User: The target is a putative monooxygenase from Marinomonas spartinae, possibly just one domain of it: MTSELVLVANITAHSGKGEELKKALEALLKPTRAEDGCLQYDLHQSNTNPDGFVYFERWANRDVWLEHMKTDHIKTFLEVTKTIIAQFDVTELHKIG

The starting binder is a nanobody: QVQLVESGGGSVQAGGSLRLSCAASGSTDPLRMYGWFRQAPGKEREGVAALRGSNGRTYYADSVKGRFTVSLDNAKNTVYLQMNSLKPEDTALYYCAARQFFTGRPLDVELYFYWGQGTQVTVSA

Backbone model:
């Protein structure tokens, strides 16, 4: 039995590299939203840290999200941002309200 | 393109020690978590120890806590597993693994995407 996965990806650029990271994060939106089982994929920038970003994500189940992490667009993203990203934290959640 | 190569496995009597090494090469800058996993014959692969690259925080399975220590040498891009007070139950194929993000599940095998080939550890009574 599988249930919907909610997650928050907190991604921060090295100081002053926020615009580069923003462009790379925006490039993921279209291909990720086209993935089977992607229910929501929204990008946010911190109001207080221009180098800080958050994806809010909903996936049909955890296996779909694990396959998302193996896609070519994720692999490309990680390569082009390898010297830009300072923090990349993922929190897995389920809705309770 | 990340390669992980384990070494340091071997045979030892119970109570002995071994130090495993995992040399990481290629595009290692994006790696955020390193982990050691093991698989005994007929069992599922299980998390043993993990290390968060950004702050050096370590995580251990209850079965090895106090006996095993994971560490990272940034200059050599090498992760170590120091195994002390070894028991026959520690006999397994040990794998090094890595991933590009931190999560609250540091020992979850499904969340690691780069893997070495494994190195055998055999502990005799």
């Amino acid at each position: 039995m599988t249930s919907e996965l909610v997650l928050v990806a907190n991604i921060t650029a090295h100081s002053g590299k926020g615009e580069e990271l923003k462009k790379a994060l925006e490039a993921l939106l279209k291909p990720t939203r086209a993935e089977d089982g992607c229910l929501q994929y929204d990008l946010h920038q911190s109001n207080t840290n221009p180098d800080g970003f958050v994806y809010f994500e909903r996936w049909a189940n955890r296996d779909v999200w694990l396959e998302h992490m193996k896609t070519d667009h994720i692999k490309t993203f990680l390569e082009v941002t390898k010297t830009i990203i300072a923090q990349f934290d993922v929190t897995e959640l389920h809705k309770i309200g | 393109q990340v390669q992980l190569v384990e070494s340091g496995g071997g045979s030892v009597q119970a109570g002995g020690s071994l130090r495993l090494s995992c040399a990481a090469s290629g595009s290692t800058d994006p790696l955020r978590m390193y982990g050691w996993f093991r698989q005994a014959p007929g069992k599922e692969r299980e998390g043993v120890a993990a290390l968060r690259g950004s702050n050096g925080r370590t995580y251990y399975a209850d079965s090895v806590k106090g006996r095993f220590t994971v560490s990272l040498d940034n200059a050599k891009n090498t992760v170590y597993l120091q195994m002390n007070s070894l028991k026959p139950e520690d006999t397994a194929l040990y794998y090094c693994a890595a991933r590009q993000f931190f999560t609250g599940r540091p020992l979850d095998v499904e969340l690691y995407f780069y893997w070495g080939q494994g190195t055998q550890v055999t502990v005799s009574a």

Where do they meet?

Advisor: The site spans target helices (including R62, W65, L66, M69 and L78), a strand (A86 to E92) and nearby loops. The binder's CDR3 dominates: F101 lies against target W65, M69, F88 and V90, while F102 forms backbone hydrogen bonds with the strand. Numbering is sequential along each chain, not an antibody scheme.

All structures and binding effects here are computed, not measured. Each design is compared with the template, the best design so far.

User: What happens with R to F at position 32, G to E at 104 and R to S at 105?

Advisor: This design is predicted to bind better and becomes the template. In CDR1, position 32 loses its hydrogen bond to the target's I85 backbone, and L31 now touches I85. In CDR3, removing R105 sacrifices a salt bridge to target E92 but may relieve repulsion from target R62. None of the new side chains makes steady contact, and their contributions cannot be separated.

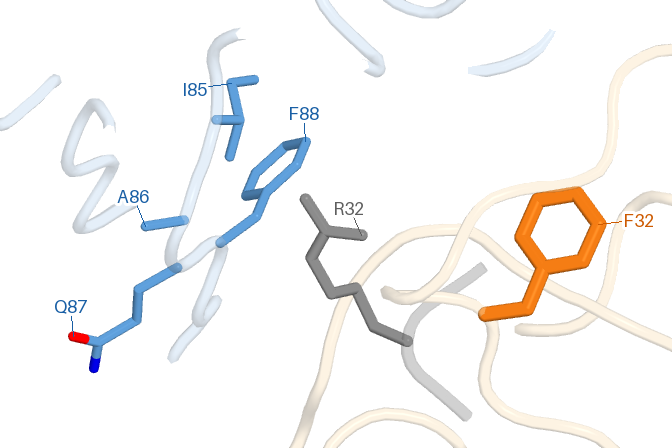
R to F at position 32 near target I85 to F88, with the old side chain gray, the new one orange and target residues blue. These views use one predicted model apiece and draw its polar contacts as dashes; the text counts only contacts that most of the models share.

User: And Q to F at position 100, in CDR3?

Advisor: The modelled interface improves, and F100 is kept. Glutamine lay against target L78, whereas phenylalanine also reaches M69 and F88. A large nonpolar ring probably fills this hydrophobic patch better than an amide.

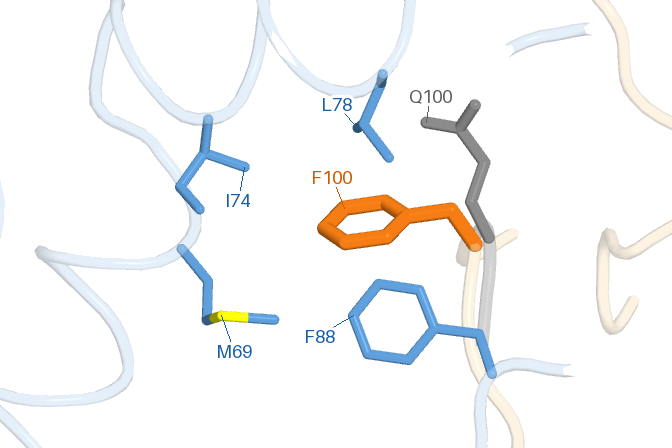
Q to F at position 100, with target M69, I74, L78 and F88.

User: What about G to T at position 53, in CDR2?

Advisor: The modelled interaction gets stronger, so T53 joins the template. Neither residue holds a target contact, but binder F32 now settles against target I85, A86 and Q87, while L31 leaves I85. The benefit may be indirect, through repositioning CDR1.

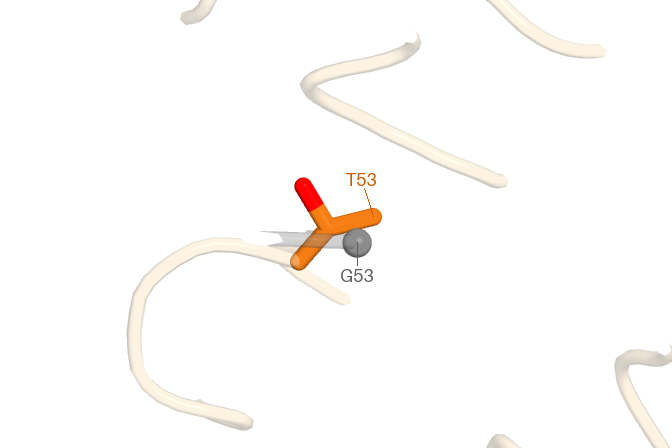
G to T at position 53, with no target residue close enough to draw.

User: How about F to Y at position 100, L to I at 111 and F to Q at 113?

Advisor: The design is predicted to bind much worse, so the template stands. Y100 keeps the ring's contacts and adds a hydrogen bond to the target's M69 backbone. However, position 111 loses its packing against target R62 and W65, and Q113 only grazes M69, where phenylalanine covered L66, M69 and K70. That looser grip on the helix is a plausible cause.

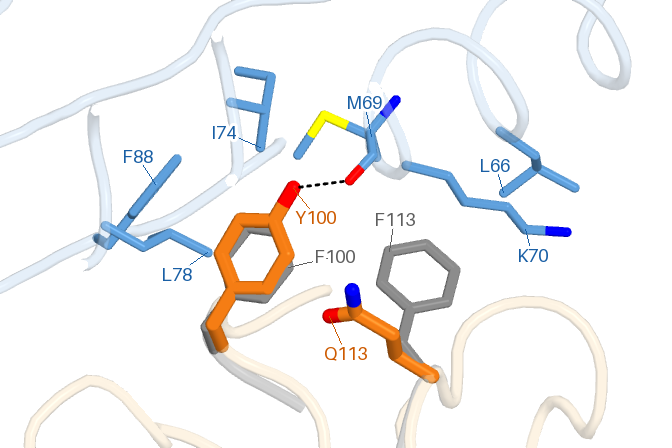
F to Y at position 100 and F to Q at 113, with target L66, M69, K70, I74, L78 and F88.

User: What comes of D to P at position 29, F to H at 102 and F to I at 113?

Advisor: The modelled interface is essentially unchanged, and the template stays. P29 gains contact with target L78, while I113 retains only K70. H102 loses packing against target D89 but preserves the hydrogen bonds to F88 and V90, which use the backbone rather than the side chain.

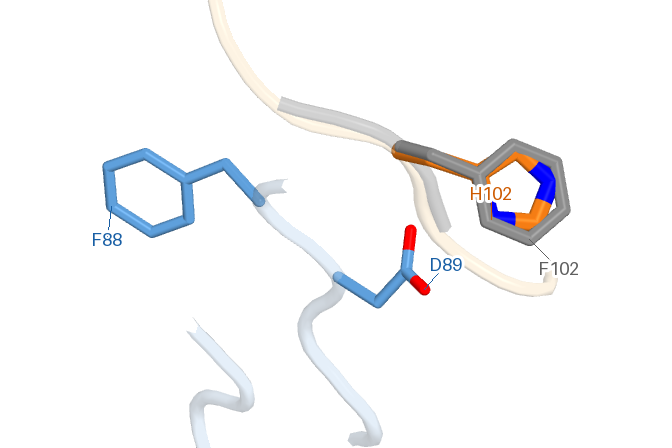
F to H at position 102, with target F88 and D89.

User: And L to K at position 111 with F to A at 113?

Advisor: The modelled interaction gets far weaker, and both mutations are dropped. No reliable bound arrangement emerges, so the new contacts are unknown. Lysine could bring positive charge near target R62, and alanine removes the ring covering L66, M69 and K70. Either might contribute.

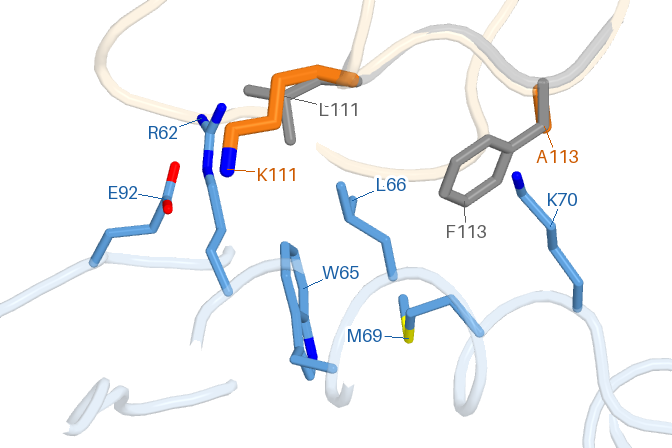
L to K at position 111 and F to A at 113, laid onto the earlier design's pose, with target R62, W65, L66, M69, K70 and E92.

User: What does D to E at position 108 do?

Advisor: Predicted binding stays about level, leaving the template as it is. The longer acid still forms a salt bridge with target R62, although binder L111 slips off that arginine. Either length appears acceptable.

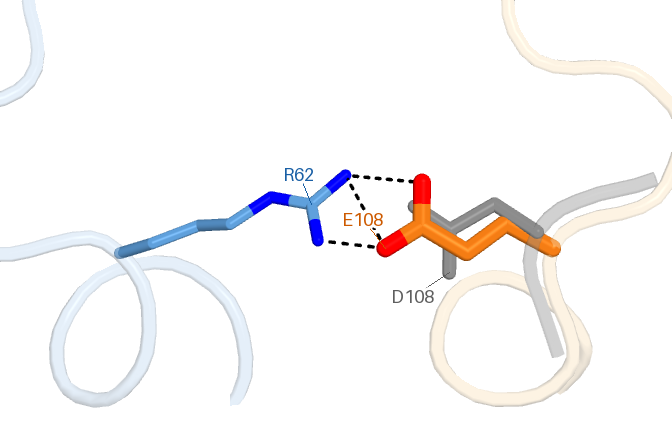
D to E at position 108, with target R62.

User: How about F to W at position 100 and E to D at 110?

Advisor: The modelled interface holds steady, and neither is adopted. W100 covers target M69, L78 and F88 but loses I74, and binder F113 leaves L66. D110 keeps the salt bridge to target R62 while avoiding the like charge of D63. Gains and losses may cancel.

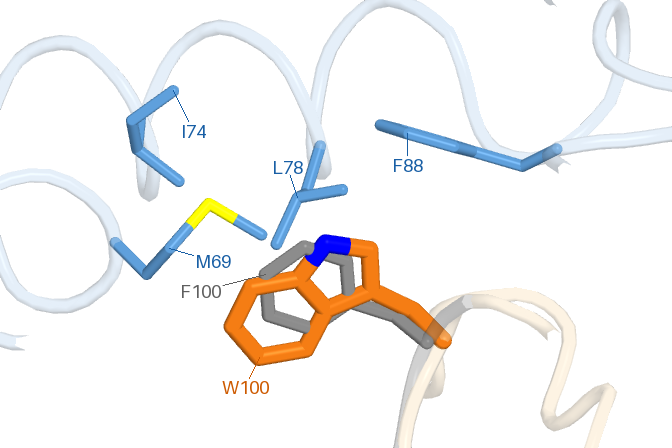
F to W at position 100, with target M69, I74, L78 and F88.

User: And F to L at position 113?

Advisor: It is predicted to bind about equally well, so the template remains. Leucine only brushes target L66, M69 and K70, while binder P30 gains contact with L78. The ring's packing here therefore seems dispensable.

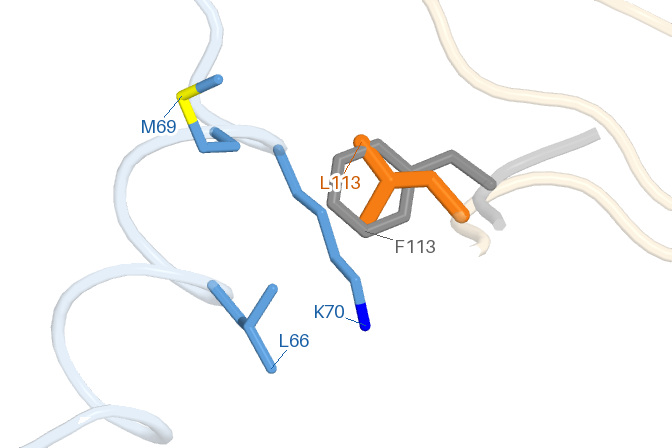
F to L at position 113, with target L66, M69 and K70.

User: What about T to S at position 103 with F to R at 113?

Advisor: The modelled interface improves, and both enter the template. S103 rests against target V90, as threonine did. R113 trades the ring's contacts for a hydrogen bond to the target's M69 backbone and packing against L78. Arginine suits both roles with its long chain and polar tip, though this design cannot separate the mutations. In CDR1, S27 also reaches target K82.

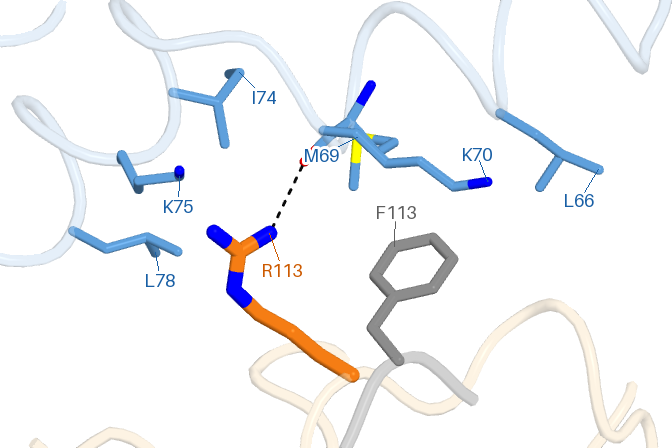
F to R at position 113, with target L66, M69, K70, I74, K75 and L78.

User: What happens with S to H at position 103?

Advisor: The design is predicted to bind far worse, and serine stays. Histidine keeps contact with target V90 and adds packing and a hydrogen bond to E92, so the contacts do not explain the drop. Its bulk may strain the loop beside the backbone pairing.

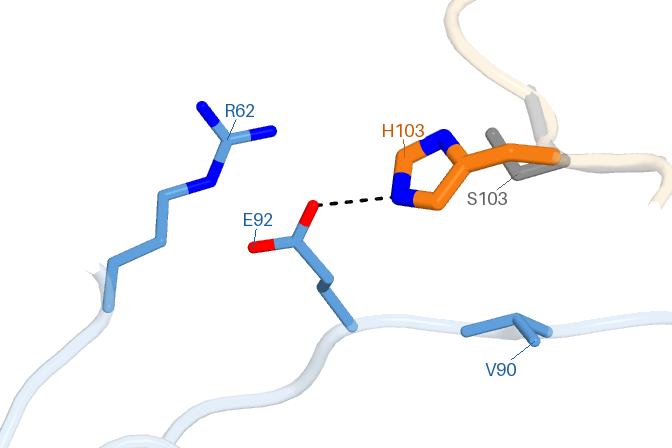
S to H at position 103, with target R62, V90 and E92.

User: And D to N at position 29, F to W at 32 and F to L at 100?

Advisor: The modelled interface deteriorates sharply, so none is kept. N29 loses the aspartate's hydrogen bond to target H14. W32 has no stable contact, where phenylalanine lay along target I85 to F88. L100 holds L78 but misses M69 and F88. Any of these losses could matter.

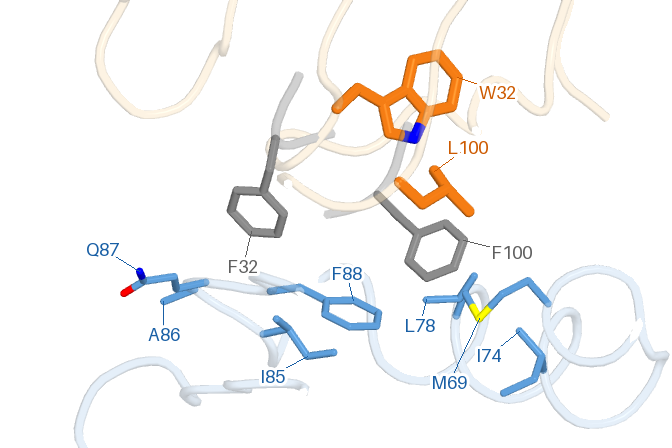
F to L at position 100 and F to W at 32, with target M69, I74, L78 and I85 to F88.

User: How about F to L at position 100 with S to W at 105?

Advisor: The modelled interaction gets much weaker, and the template stands. Leucine again reaches only target L78. W105 lies against target E92, which serine hardly touched. The underfilled hydrophobic patch is a likely culprit, but tryptophan may share the blame.

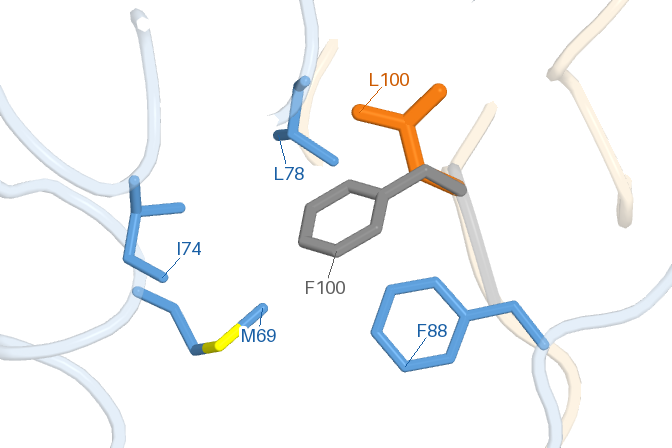
F to L at position 100, with target M69, I74, L78 and F88.

User: What comes of S to V at position 27, R to G at 52 and L to A at 111?

Advisor: This design is predicted to bind much worse and is set aside. V27 scarcely meets target K82, G52 removes CDR2's salt bridge to D89, and A111 loses the packing against W65. Polar and hydrophobic contacts disappear together, so the cause is unresolved.

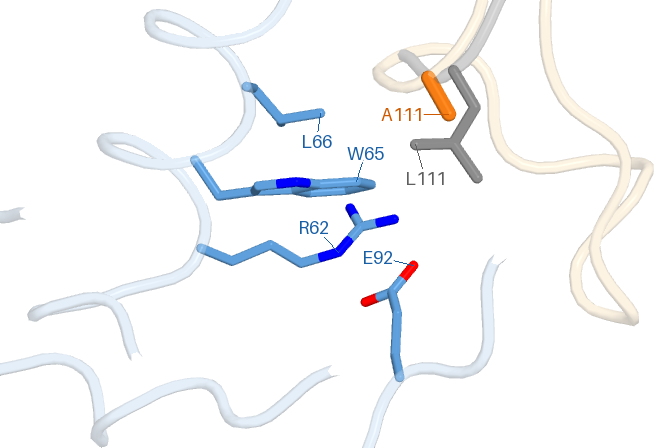
L to A at position 111, with target R62, W65, L66 and E92.

User: And Y to W at position 114?

Advisor: The modelled interaction barely changes, so tyrosine stays. Tryptophan presses against target L78, which tyrosine only skimmed. Binder F100 and R113 already touch that leucine, so further coverage may add little.

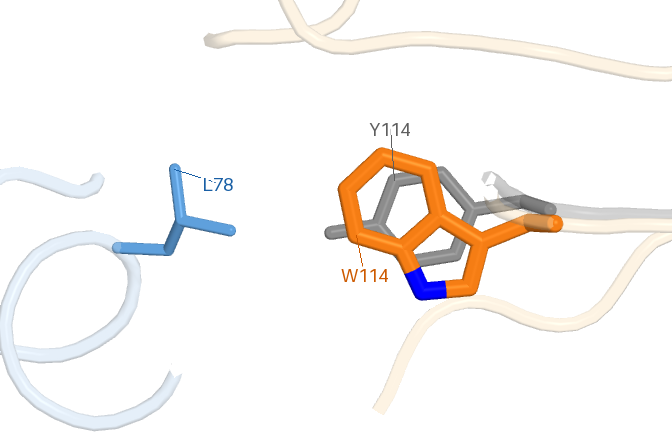
Y to W at position 114, with target L78.

User: What about F to L at position 32, F to L at 102 and D to G at 108?

Advisor: The modelled interface deteriorates greatly, and the template is retained. L32 touches only target F88, while L102 preserves the backbone pairing. G108 removes a salt bridge to target R62, and binder R52 loses its bridge to D89. Reduced packing and lost charge pairing may both contribute.

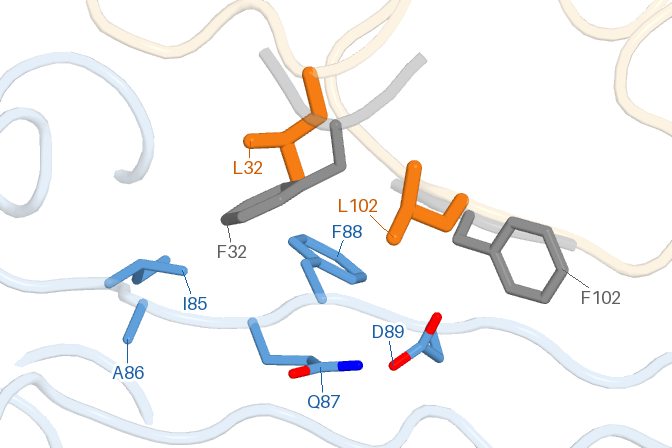
F to L at positions 102 and 32, with target I85 to D89.

User: And F to V at position 100?

Advisor: It is predicted to bind worse, so F100 stays. Valine touches target L78 but falls short of M69 and F88. This lone mutation suggests that hydrophobicity is not enough without a ring's reach.

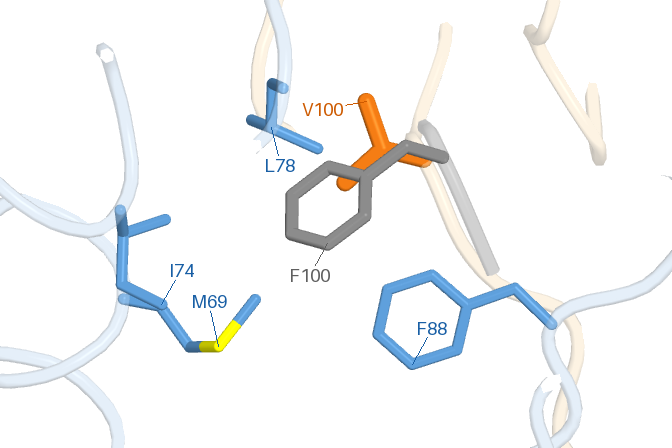
F to V at position 100, with target M69, I74, L78 and F88.

User: What does R to K at position 113 do?

Advisor: The modelled interaction gets weaker, and arginine remains. Lysine keeps the charge and the contact with target L78 but loses the hydrogen bond to M69's backbone. Arginine's advantage probably lies in its hydrogen-bonding geometry.

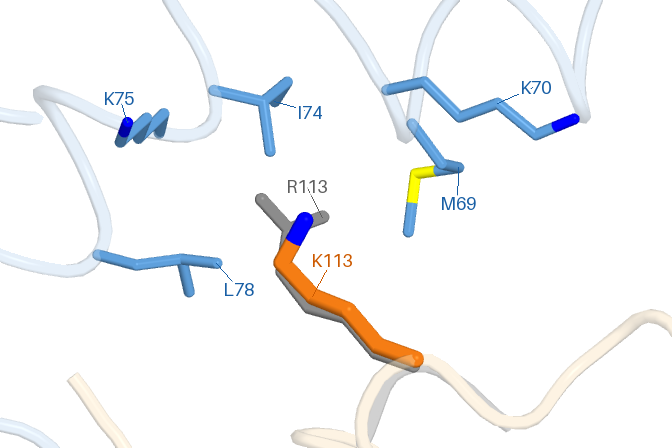
R to K at position 113, with target M69, K70, I74, K75 and L78.

User: Which design is best overall?

Advisor: It carries F32, T53, F100, S103, E104, S105 and R113, has a confidently modelled interface, and is predicted to bind far better than the start: QVQLVESGGGSVQAGGSLRLSCAASGSTDPLFMYGWFRQAPGKEREGVAALRTSNGRTYYADSVKGRFTVSLDNAKNTVYLQMNSLKPEDTALYYCAARFFFSESPLDVELYRYWGQGTQVTVSA

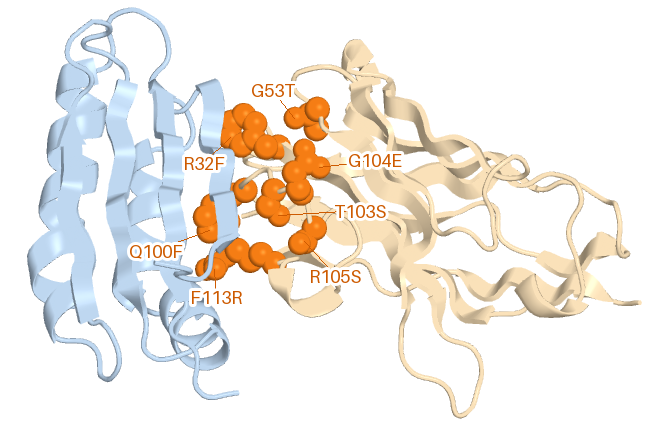
The final complex, with the target pale blue, the binder pale orange and side chains that differ from the start as orange spheres.

User: What does this target want from a binder?

Advisor: The predictions favor an aromatic core: binder F100 across target M69, L78 and F88, beside F101, which is never varied. Position 102 pairs its backbone with the target strand, next to a small serine or threonine at 103. Arginine at 113 reaches the target's M69 backbone, and F32 lies along the strand, apparently helped by T53.

Around that core, the favored designs keep acids at 108 and 110 facing target R62, R52 facing D89, and L111 against W65. Every design replacing L111 fares much worse, though always with other mutations present.

The predictions argue against smaller aliphatic residues at 100, histidine at 103 and lysine in place of R113. They also caution against judging a mutation by added contacts alone.